Q: The target is a hemerythrin-like metal-binding domain-containing protein from Eubacteriales: MAIKWRDSLAIGITEIDDQHKKLFEAIDKLFTACIQGKGKEEVVNTIKFLEDYTIVHFTDEQEMHKKYNYPERDAHRKIHDNFLKNFEKLKEQFEQEGASPLFISTINKQVVDWLIQHIGKADKAFAAFVKG

The starting minibinder is: SRAERLFAAYVAVIEINRAALDPVDDAIWEVGDGDGELLAELEELRRRLEEMQDRMLPDLIRQYNEASQ

Predicted complex (target, then binder):
Amino acid sequence: MAIKWRDSLAIGITEIDDQHKKLFEAIDKLFTACIQGKGKEEVVNTIKFLEDYTIVHFTDEQEMHKKYNYPERDAHRKIHDNFLKNFEKLKEQFEQEGASPLFISTINKQVVDWLIQHIGKADKAFAAFVKG
Amino acid sequence: SRAERLFAAYVAVIEINRAALDPVDDAIWEVGDGDGELLAELEELRRRLEEMQDRMLPDLIRQYNEASQ
Repeated sequence: MAIKWRDSLAIGITEIDDQHKKLFEAIDKLFTACIQGKGKEEVVNTIKFLEDYTIVHFTDEQEMHKKYNYPERDAHRKIHDNFLKNFEKLKEQFEQEGASPLFISTINKQVVDWLIQHIGKADKAFAAFVKG
Repeated sequence: SRAERLFAAYVAVIEINRAALDPVDDAIWEVGDGDGELLAELEELRRRLEEMQDRMLPDLIRQYNEASQ
């Protein structure tokens, strides 16, 4: 299992931290399904769940940004919008090539690394704003 | 099979790279703006780790595709 939550990713807002943990769990299931050669239907189901939960998560974060009148909320929303646009491309890539090494590399870079960097930078900036 | 071993090697490169990136990211966040020179060195290390992966993976993909035919 290559995709693990770690406590250093916590931003200190319980609802968001819990959702980040569930995102990591969903990503790990997708990655595992790909490397274990699970059938196409099972991989598609993990992709669908990850997308649906990501949308719920981004919506909840953006409502919290609005609640706190976070001055960088529009820039943060653009980052979320770009991720969802790229996720549509990732879904198309899976349809074209399945769980190929290239697809797994795309997950690792555009989903896994993206989420870690997004949490460590943009989400922690929001948490710092709330705290202070 | 050779294809299975190449696929496993491909996954291992990704996993090893992630194992190196995680503590580098933690160090970057711990340092923050507190030491600009150290932060720049850590960000360069992160960039080099990504470059190494990007260099290795295309060859593994090519060999995997050949072995899978």

A: Every structure and outcome here is a computed prediction, untested by experiment.

Q: Suppose Arg47Ser is introduced into the binder. What happens to its binding?

A: Probably little change at all. Neither arginine nor serine at this helix 2 position keeps a steady contact with the target, so the starting design remains the running best.

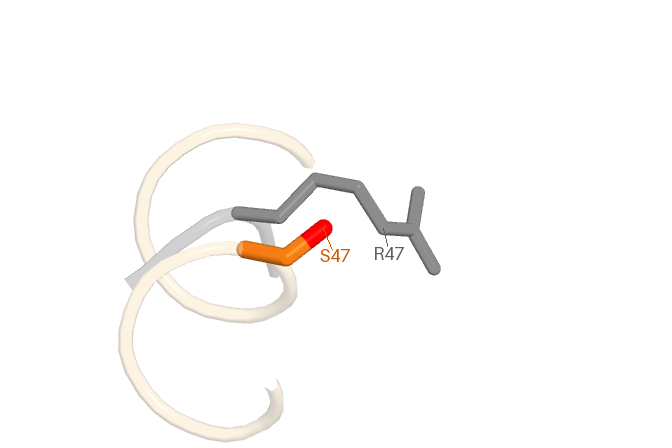
Arg47Ser is shown with the old side chain gray and the new one orange; target residues, blue in other close-ups, are too distant to appear. Each close-up shows one of several predicted models, with close polar atoms joined by dashes; a bond that most other predictions lack is treated as absent in the text.

Q: Where does the Arg46Ser variant stand relative to the running best?

A: Behind it in predicted binding. Unlike its neighbor, binder Arg46 forms a salt bridge with target Asp113 and rests against target Gln117. Serine, short and uncharged, loses both contacts, which probably explains the decline.

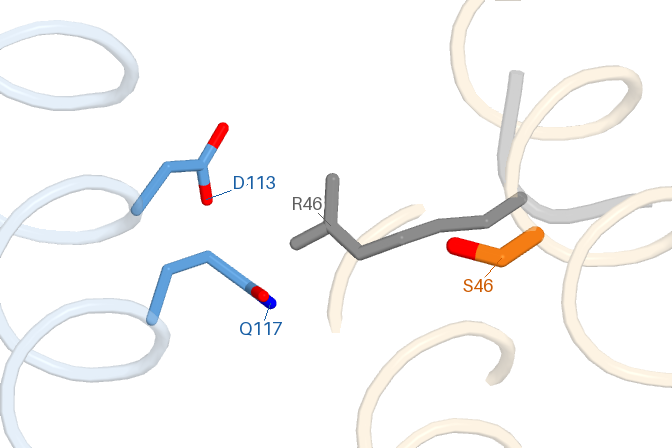
Arg46Ser is shown with target Asp113 and Gln117.

Q: Does Leu21Arg/Arg46Tyr/Gln53Leu represent an improvement?

A: No; modelled binding is neither better nor worse. Binder Tyr46 only grazes target Asp113, but Arg21 on helix 1 gains a salt bridge to it, so one arginine may be standing in for another. Binder position 53 stays at the fringe of target Asn108, and other contacts come and go. The substitutions are not kept.

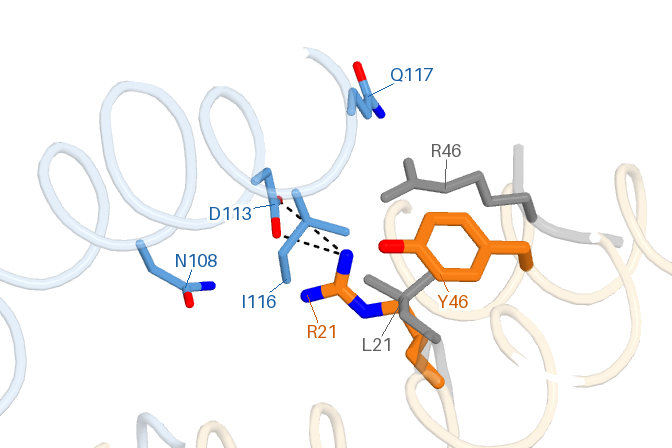
Arg46Tyr and Leu21Arg appear with target Asn108, Asp113, Ile116 and Gln117.

Q: Does Glu15Gly/Asp26Asn/Glu50Leu/Asp54Leu hurt binding?

A: Yes, it is predicted to hurt badly, and no reliable bound structure emerges. The variant removes the charges that pair binder Asp26 with target Arg6 and binder Asp54 with target Lys109. Glycine also deletes a side chain touching target Ala2 and may loosen helix 1. Any of these could outweigh removing binder Glu50's negative charge from beside target Asp113.

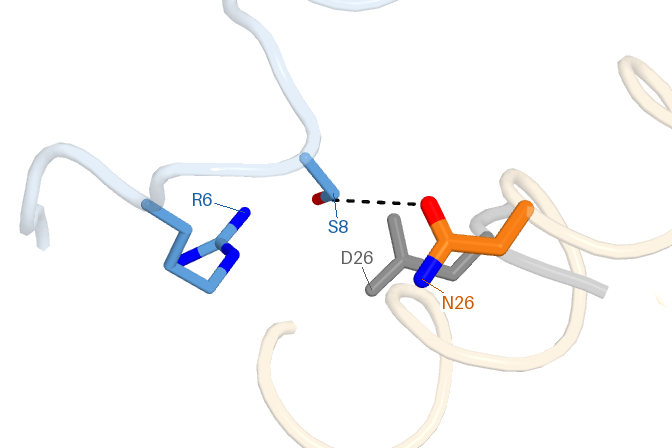
Asp26Asn is shown with target Arg6 and Ser8.

Q: What happens to binding in Phe7Met/Ile14Phe/Asp26Asn/Glu50Arg?

A: It likely goes down sharply, and the new contacts are uncertain. In the running best, binder Phe7 lies against the nonpolar target residues Ile35, Pro101 and Ile104, while binder Ile14 meets target Phe31 and Asn108. Both side chains are reshaped, and position 50 reverses charge. Asp26Asn, shared with the previous variant, is a suspect but is not isolated.

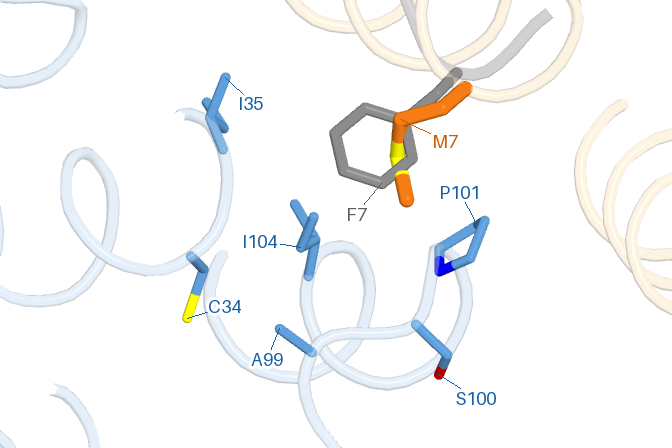
Phe7Met appears with target residues including Ile35, Pro101 and Ile104.

Q: Suppose the binder carries Arg18Tyr/Trp29Tyr/Ile61Val. How does it fare?

A: Binding probably weakens greatly, with no dependable placement on the target. Binder Arg18 ordinarily forms a salt bridge with target Asp113, which tyrosine cannot do. Binder Trp29 covers target Leu9, Ile116 and Gly120, and binder Ile61 touches target Leu102. Losing a charge pair while shrinking these hydrophobic side chains is a plausible cause.

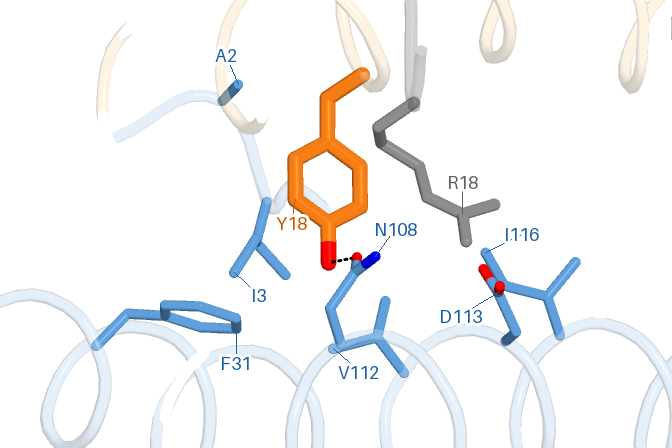
Arg18Tyr appears with target residues including Asn108, Asp113 and Ile116.

Q: Where does Tyr10Phe/Leu21Phe/Asp26Gly/Leu57Phe stand against the running best?

A: Behind it, by prediction. Binder Phe10 still touches target Pro101 but lacks the hydroxyl that bonds to its backbone. Binder Gly26 gives up the salt bridge to target Arg6 and the hydrogen bond to target Ser8, and binder Phe21 finds no lasting partner. New contacts from binder Phe57 to target Ser105 and binder Gln53 to target Asn108 apparently do not compensate.

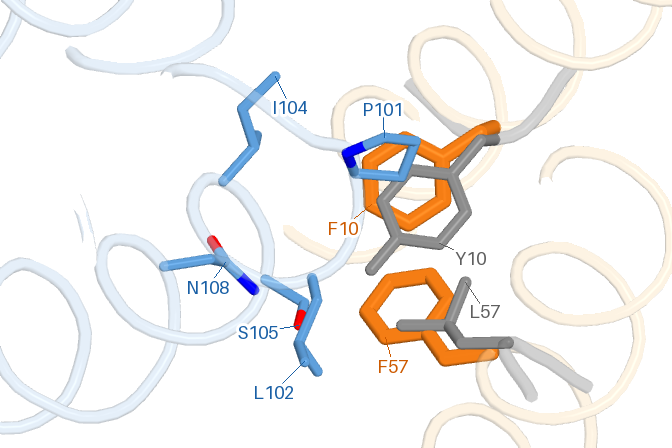
Tyr10Phe and Leu57Phe appear with target residues including Pro101, Ile104 and Ser105.

Q: Is Asp22Pro an improvement?

A: No, it is a large predicted regression, leaving the binding geometry unresolved. Binder Asp22 holds target Arg6 through both a salt bridge and a backbone hydrogen bond. Proline removes the charge and, lacking a backbone amide hydrogen, may also distort helix 1. These effects cannot be separated here.

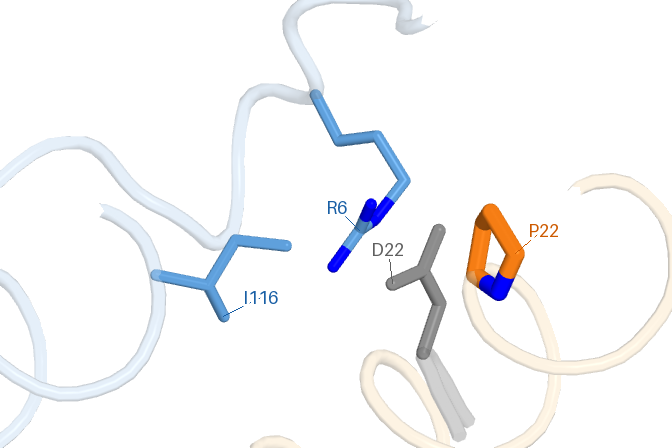
Asp22Pro is shown with target Arg6 and Ile116.

Q: Does Phe7Tyr/Tyr10Val/Ile14Glu/Arg18Thr hurt binding?

A: Yes, it is expected to. Binder Tyr7 gains a hydrogen bond to the backbone of target Ala99, and binder Glu14 bonds to target Ser105 and Asn108. However, binder Val10 retains only a nonpolar contact with target Pro101, and binder Thr18 loses the salt bridge to target Asp113. That lost charge pair may matter, though no single substitution can be blamed.

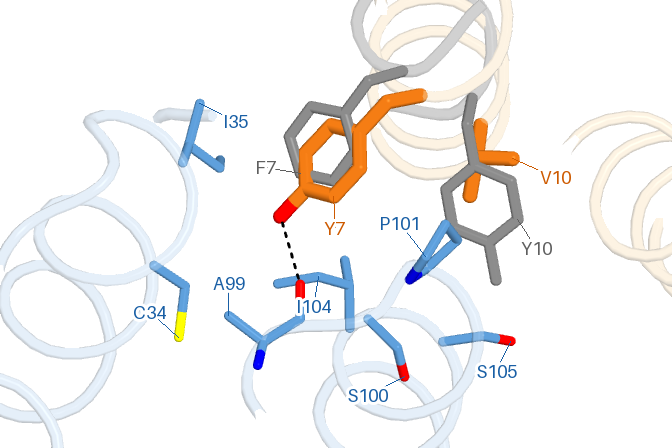
Phe7Tyr and Tyr10Val appear with target residues including Ala99, Pro101 and Ser105.

Q: What happens to binding with Phe7Leu/Arg18Tyr/Asp26Leu/Ile61Leu?

A: It likely falls a long way, and the complex cannot be modelled with confidence. Binder positions 7 and 61 stay hydrophobic, whereas 18 and 26 lose the charges that pair with target Asp113 and Arg6, respectively. Those losses seem the likelier explanation.

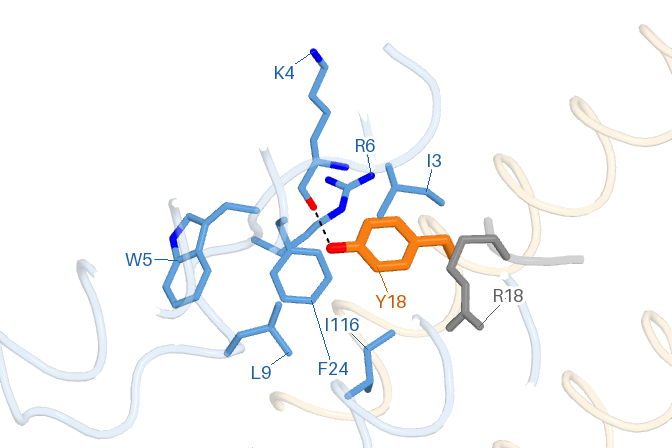
Arg18Tyr appears with target residues including Arg6, Leu9 and Ile116.

Q: Suppose Phe7Trp/Val11Met/Ile14Met/Arg46Leu is introduced. What follows?

A: Binding probably becomes much weaker, with no trustworthy structure to inspect. Bulkier or longer side chains on helix 1 might crowd the target surface around Phe31 and Ile35. Leucine also removes binder Arg46's salt bridge to target Asp113, this time without a replacement arginine. The starting design is still the running best.

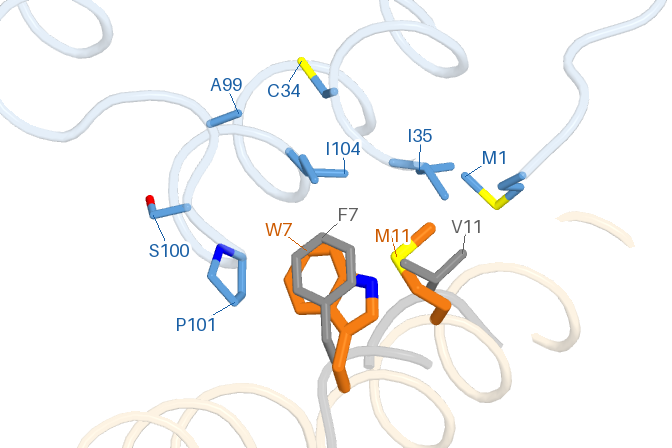
Phe7Trp and Val11Met appear with target residues including Ile35, Pro101 and Ile104.

Q: Where does Val11Ile/Asn17Phe/Asn65Asp stand relative to the running best?

A: Ahead of it in predicted binding, so all three substitutions carry forward. Binder Ile11, one carbon larger than valine, keeps the contact with target Ile35 and also reaches target Ile104. Binder positions 17 and 65 have no stable target contact before or after. Better coverage of the nonpolar patch is a reasonable guess, but Val11Ile is not isolated.

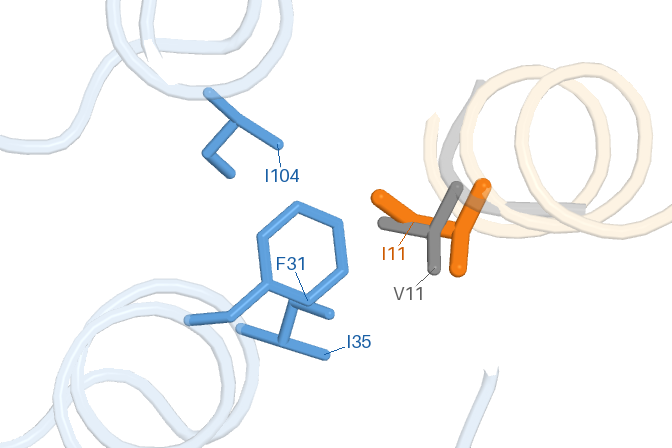
Val11Ile is shown with target Phe31, Ile35 and Ile104.

Q: Does adding Arg2Asn/Trp29Asp/Glu50Met/Ile61Val represent an improvement?

A: No, a large regression in computed binding. Binder Asp29 gains a salt bridge with target Lys124 but abandons tryptophan's contacts with target Leu9, Ile116 and Gly120, probably a poor trade. Binder Val61 loses target Leu102 and scarcely reaches Pro101, and binder Asp25 loses its hydrogen bond to target Gln117. Binder Met50 lies against target Asp113, while binder position 2 remains without a partner.

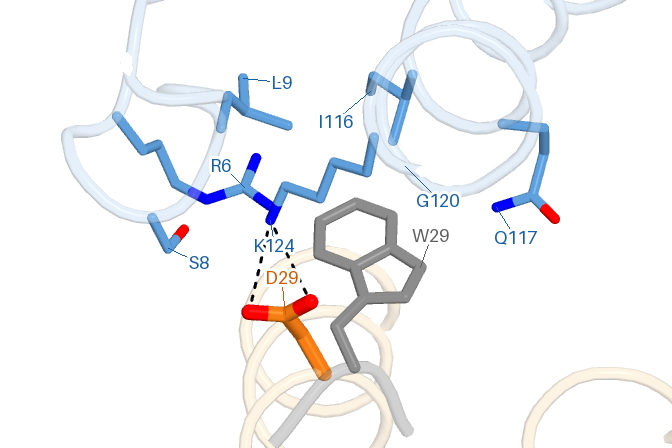
Trp29Asp appears with target residues including Leu9, Ile116, Gly120 and Lys124.

Q: Does Ala3Leu/Phe7Glu/Leu39Lys/Pro58Gly hurt binding?

A: No, it is predicted to help, and this variant becomes the running best. The contacts do not readily explain why. Binder Glu7 loses phenylalanine's contacts with target Pro101 and Ile104, and the other substituted positions have no steady partners either way. Binder Gln53 gains a hydrogen bond to target Asn108, while binder Tyr10 takes over from Ile11 against target Ile104 but loses a hydrogen bond to target Ser105.

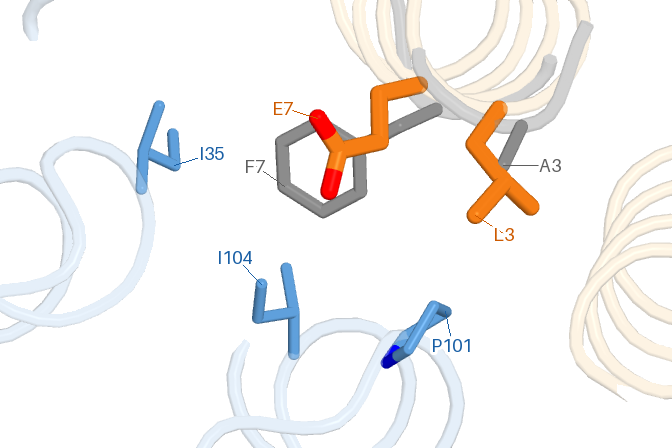
Phe7Glu and Ala3Leu appear with target Ile35, Pro101 and Ile104.

Q: What happens to binding in the Glu15Gln variant?

A: It likely stays put. Binder Glu15, on helix 1, now rests against target Met1, and the similarly sized glutamine does the same. The charge seems unimportant to that contact, and the running best keeps glutamate.

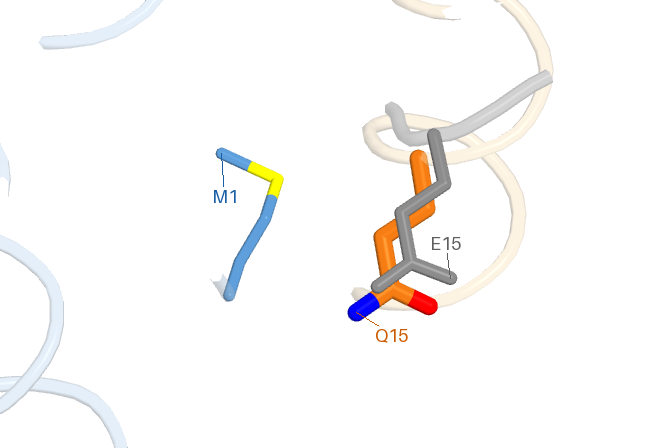
Glu15Gln is shown with target Met1.

Q: Suppose Tyr10Val is introduced alone. What happens to binding?

A: It likely improves, and the substitution is kept. Binder Tyr10 hydrogen-bonds to the target backbone at Pro101 and Ser105 and also touches target Ile104, whereas valine meets only Pro101. Fewer contacts do not explain a gain, though a compact side chain might let helix 1 settle more comfortably. The same substitution appears earlier in a losing combination, so a group's result need not apply to each member.

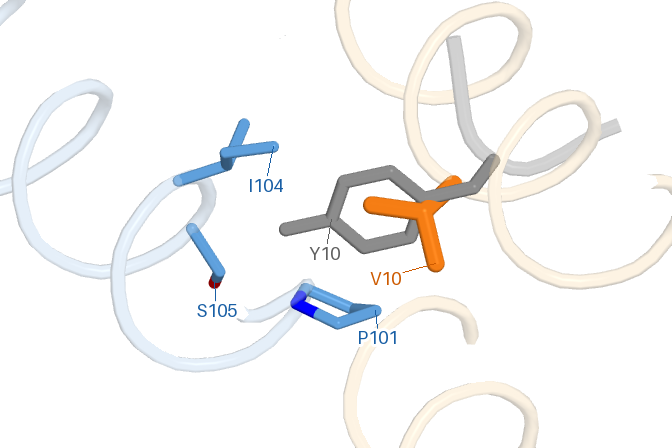
Tyr10Val is shown with target Pro101, Ile104 and Ser105.

Q: Where does Asp65Glu stand against the running best?

A: Level with it in modelled binding. Binder Asp65, near the end of helix 2, has no regular target partner, and the longer glutamate merely brushes target Leu102, which offers no opposite charge. Aspartate stays.

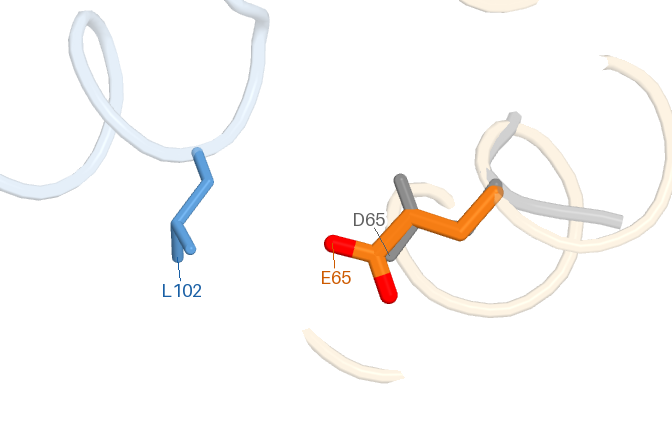
Asp65Glu is shown with target Leu102.

Q: Which design is best overall?

A: The one carrying Ala3Leu/Phe7Glu/Tyr10Val/Val11Ile/Asn17Phe/Leu39Lys/Pro58Gly/Asn65Asp. It is predicted to bind far better than the starting design, with a confidently modelled interface. Its sequence is: SRLERLEAAVIAVIEIFRAALDPVDDAIWEVGDGDGELKAELEELRRRLEEMQDRMLGDLIRQYDEASQ

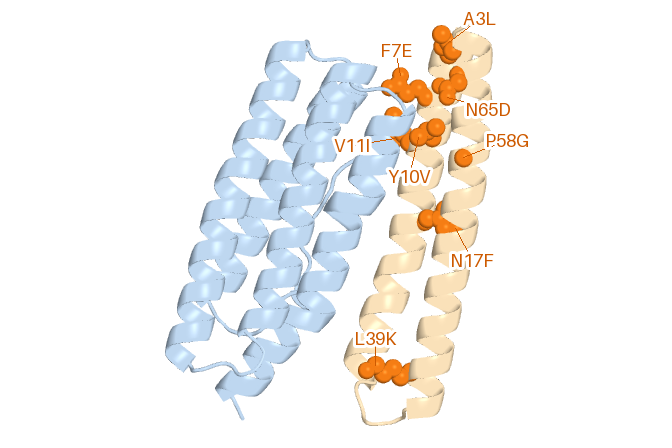
The final complex shows the target in pale blue and the binder in pale orange, with side chains that differ from the start as orange spheres.

Q: What does this target want from a binder?

A: The predictions favor matching its charges. Binder Arg18 and Arg46 pair with target Asp113, binder Asp22 and Asp26 with target Arg6, and binder Asp54 with target Lys109. Single substitutions support Arg46 and Asp22, while evidence for the rest comes from combinations. Hydrogen bonds join binder Asp25, Asp26 and Gln53 to target Gln117, Ser8 and Asn108, respectively.

They also favor hydrophobic side chains sized to each site. The binder's large Trp29 covers the target around Leu9, Ile116 and Gly120, while compact Val10 does better than tyrosine beside target Pro101. Binder Ile11 meets target Ile35, binder Ile14 meets target Met1 and Asn108, and binder Ile61 and Tyr64 cover the target's Pro101 and Leu102 region. An aromatic ring at binder position 7 appears dispensable, and positions 15, 47 and 65 tolerate the polar replacements tried.

The predictions argue against proline at binder position 22, against removing salt bridges without replacement and, less directly, against shrinking Trp29 and Ile61 together. Extra hydrogen bonds alone are no assurance of better predicted binding.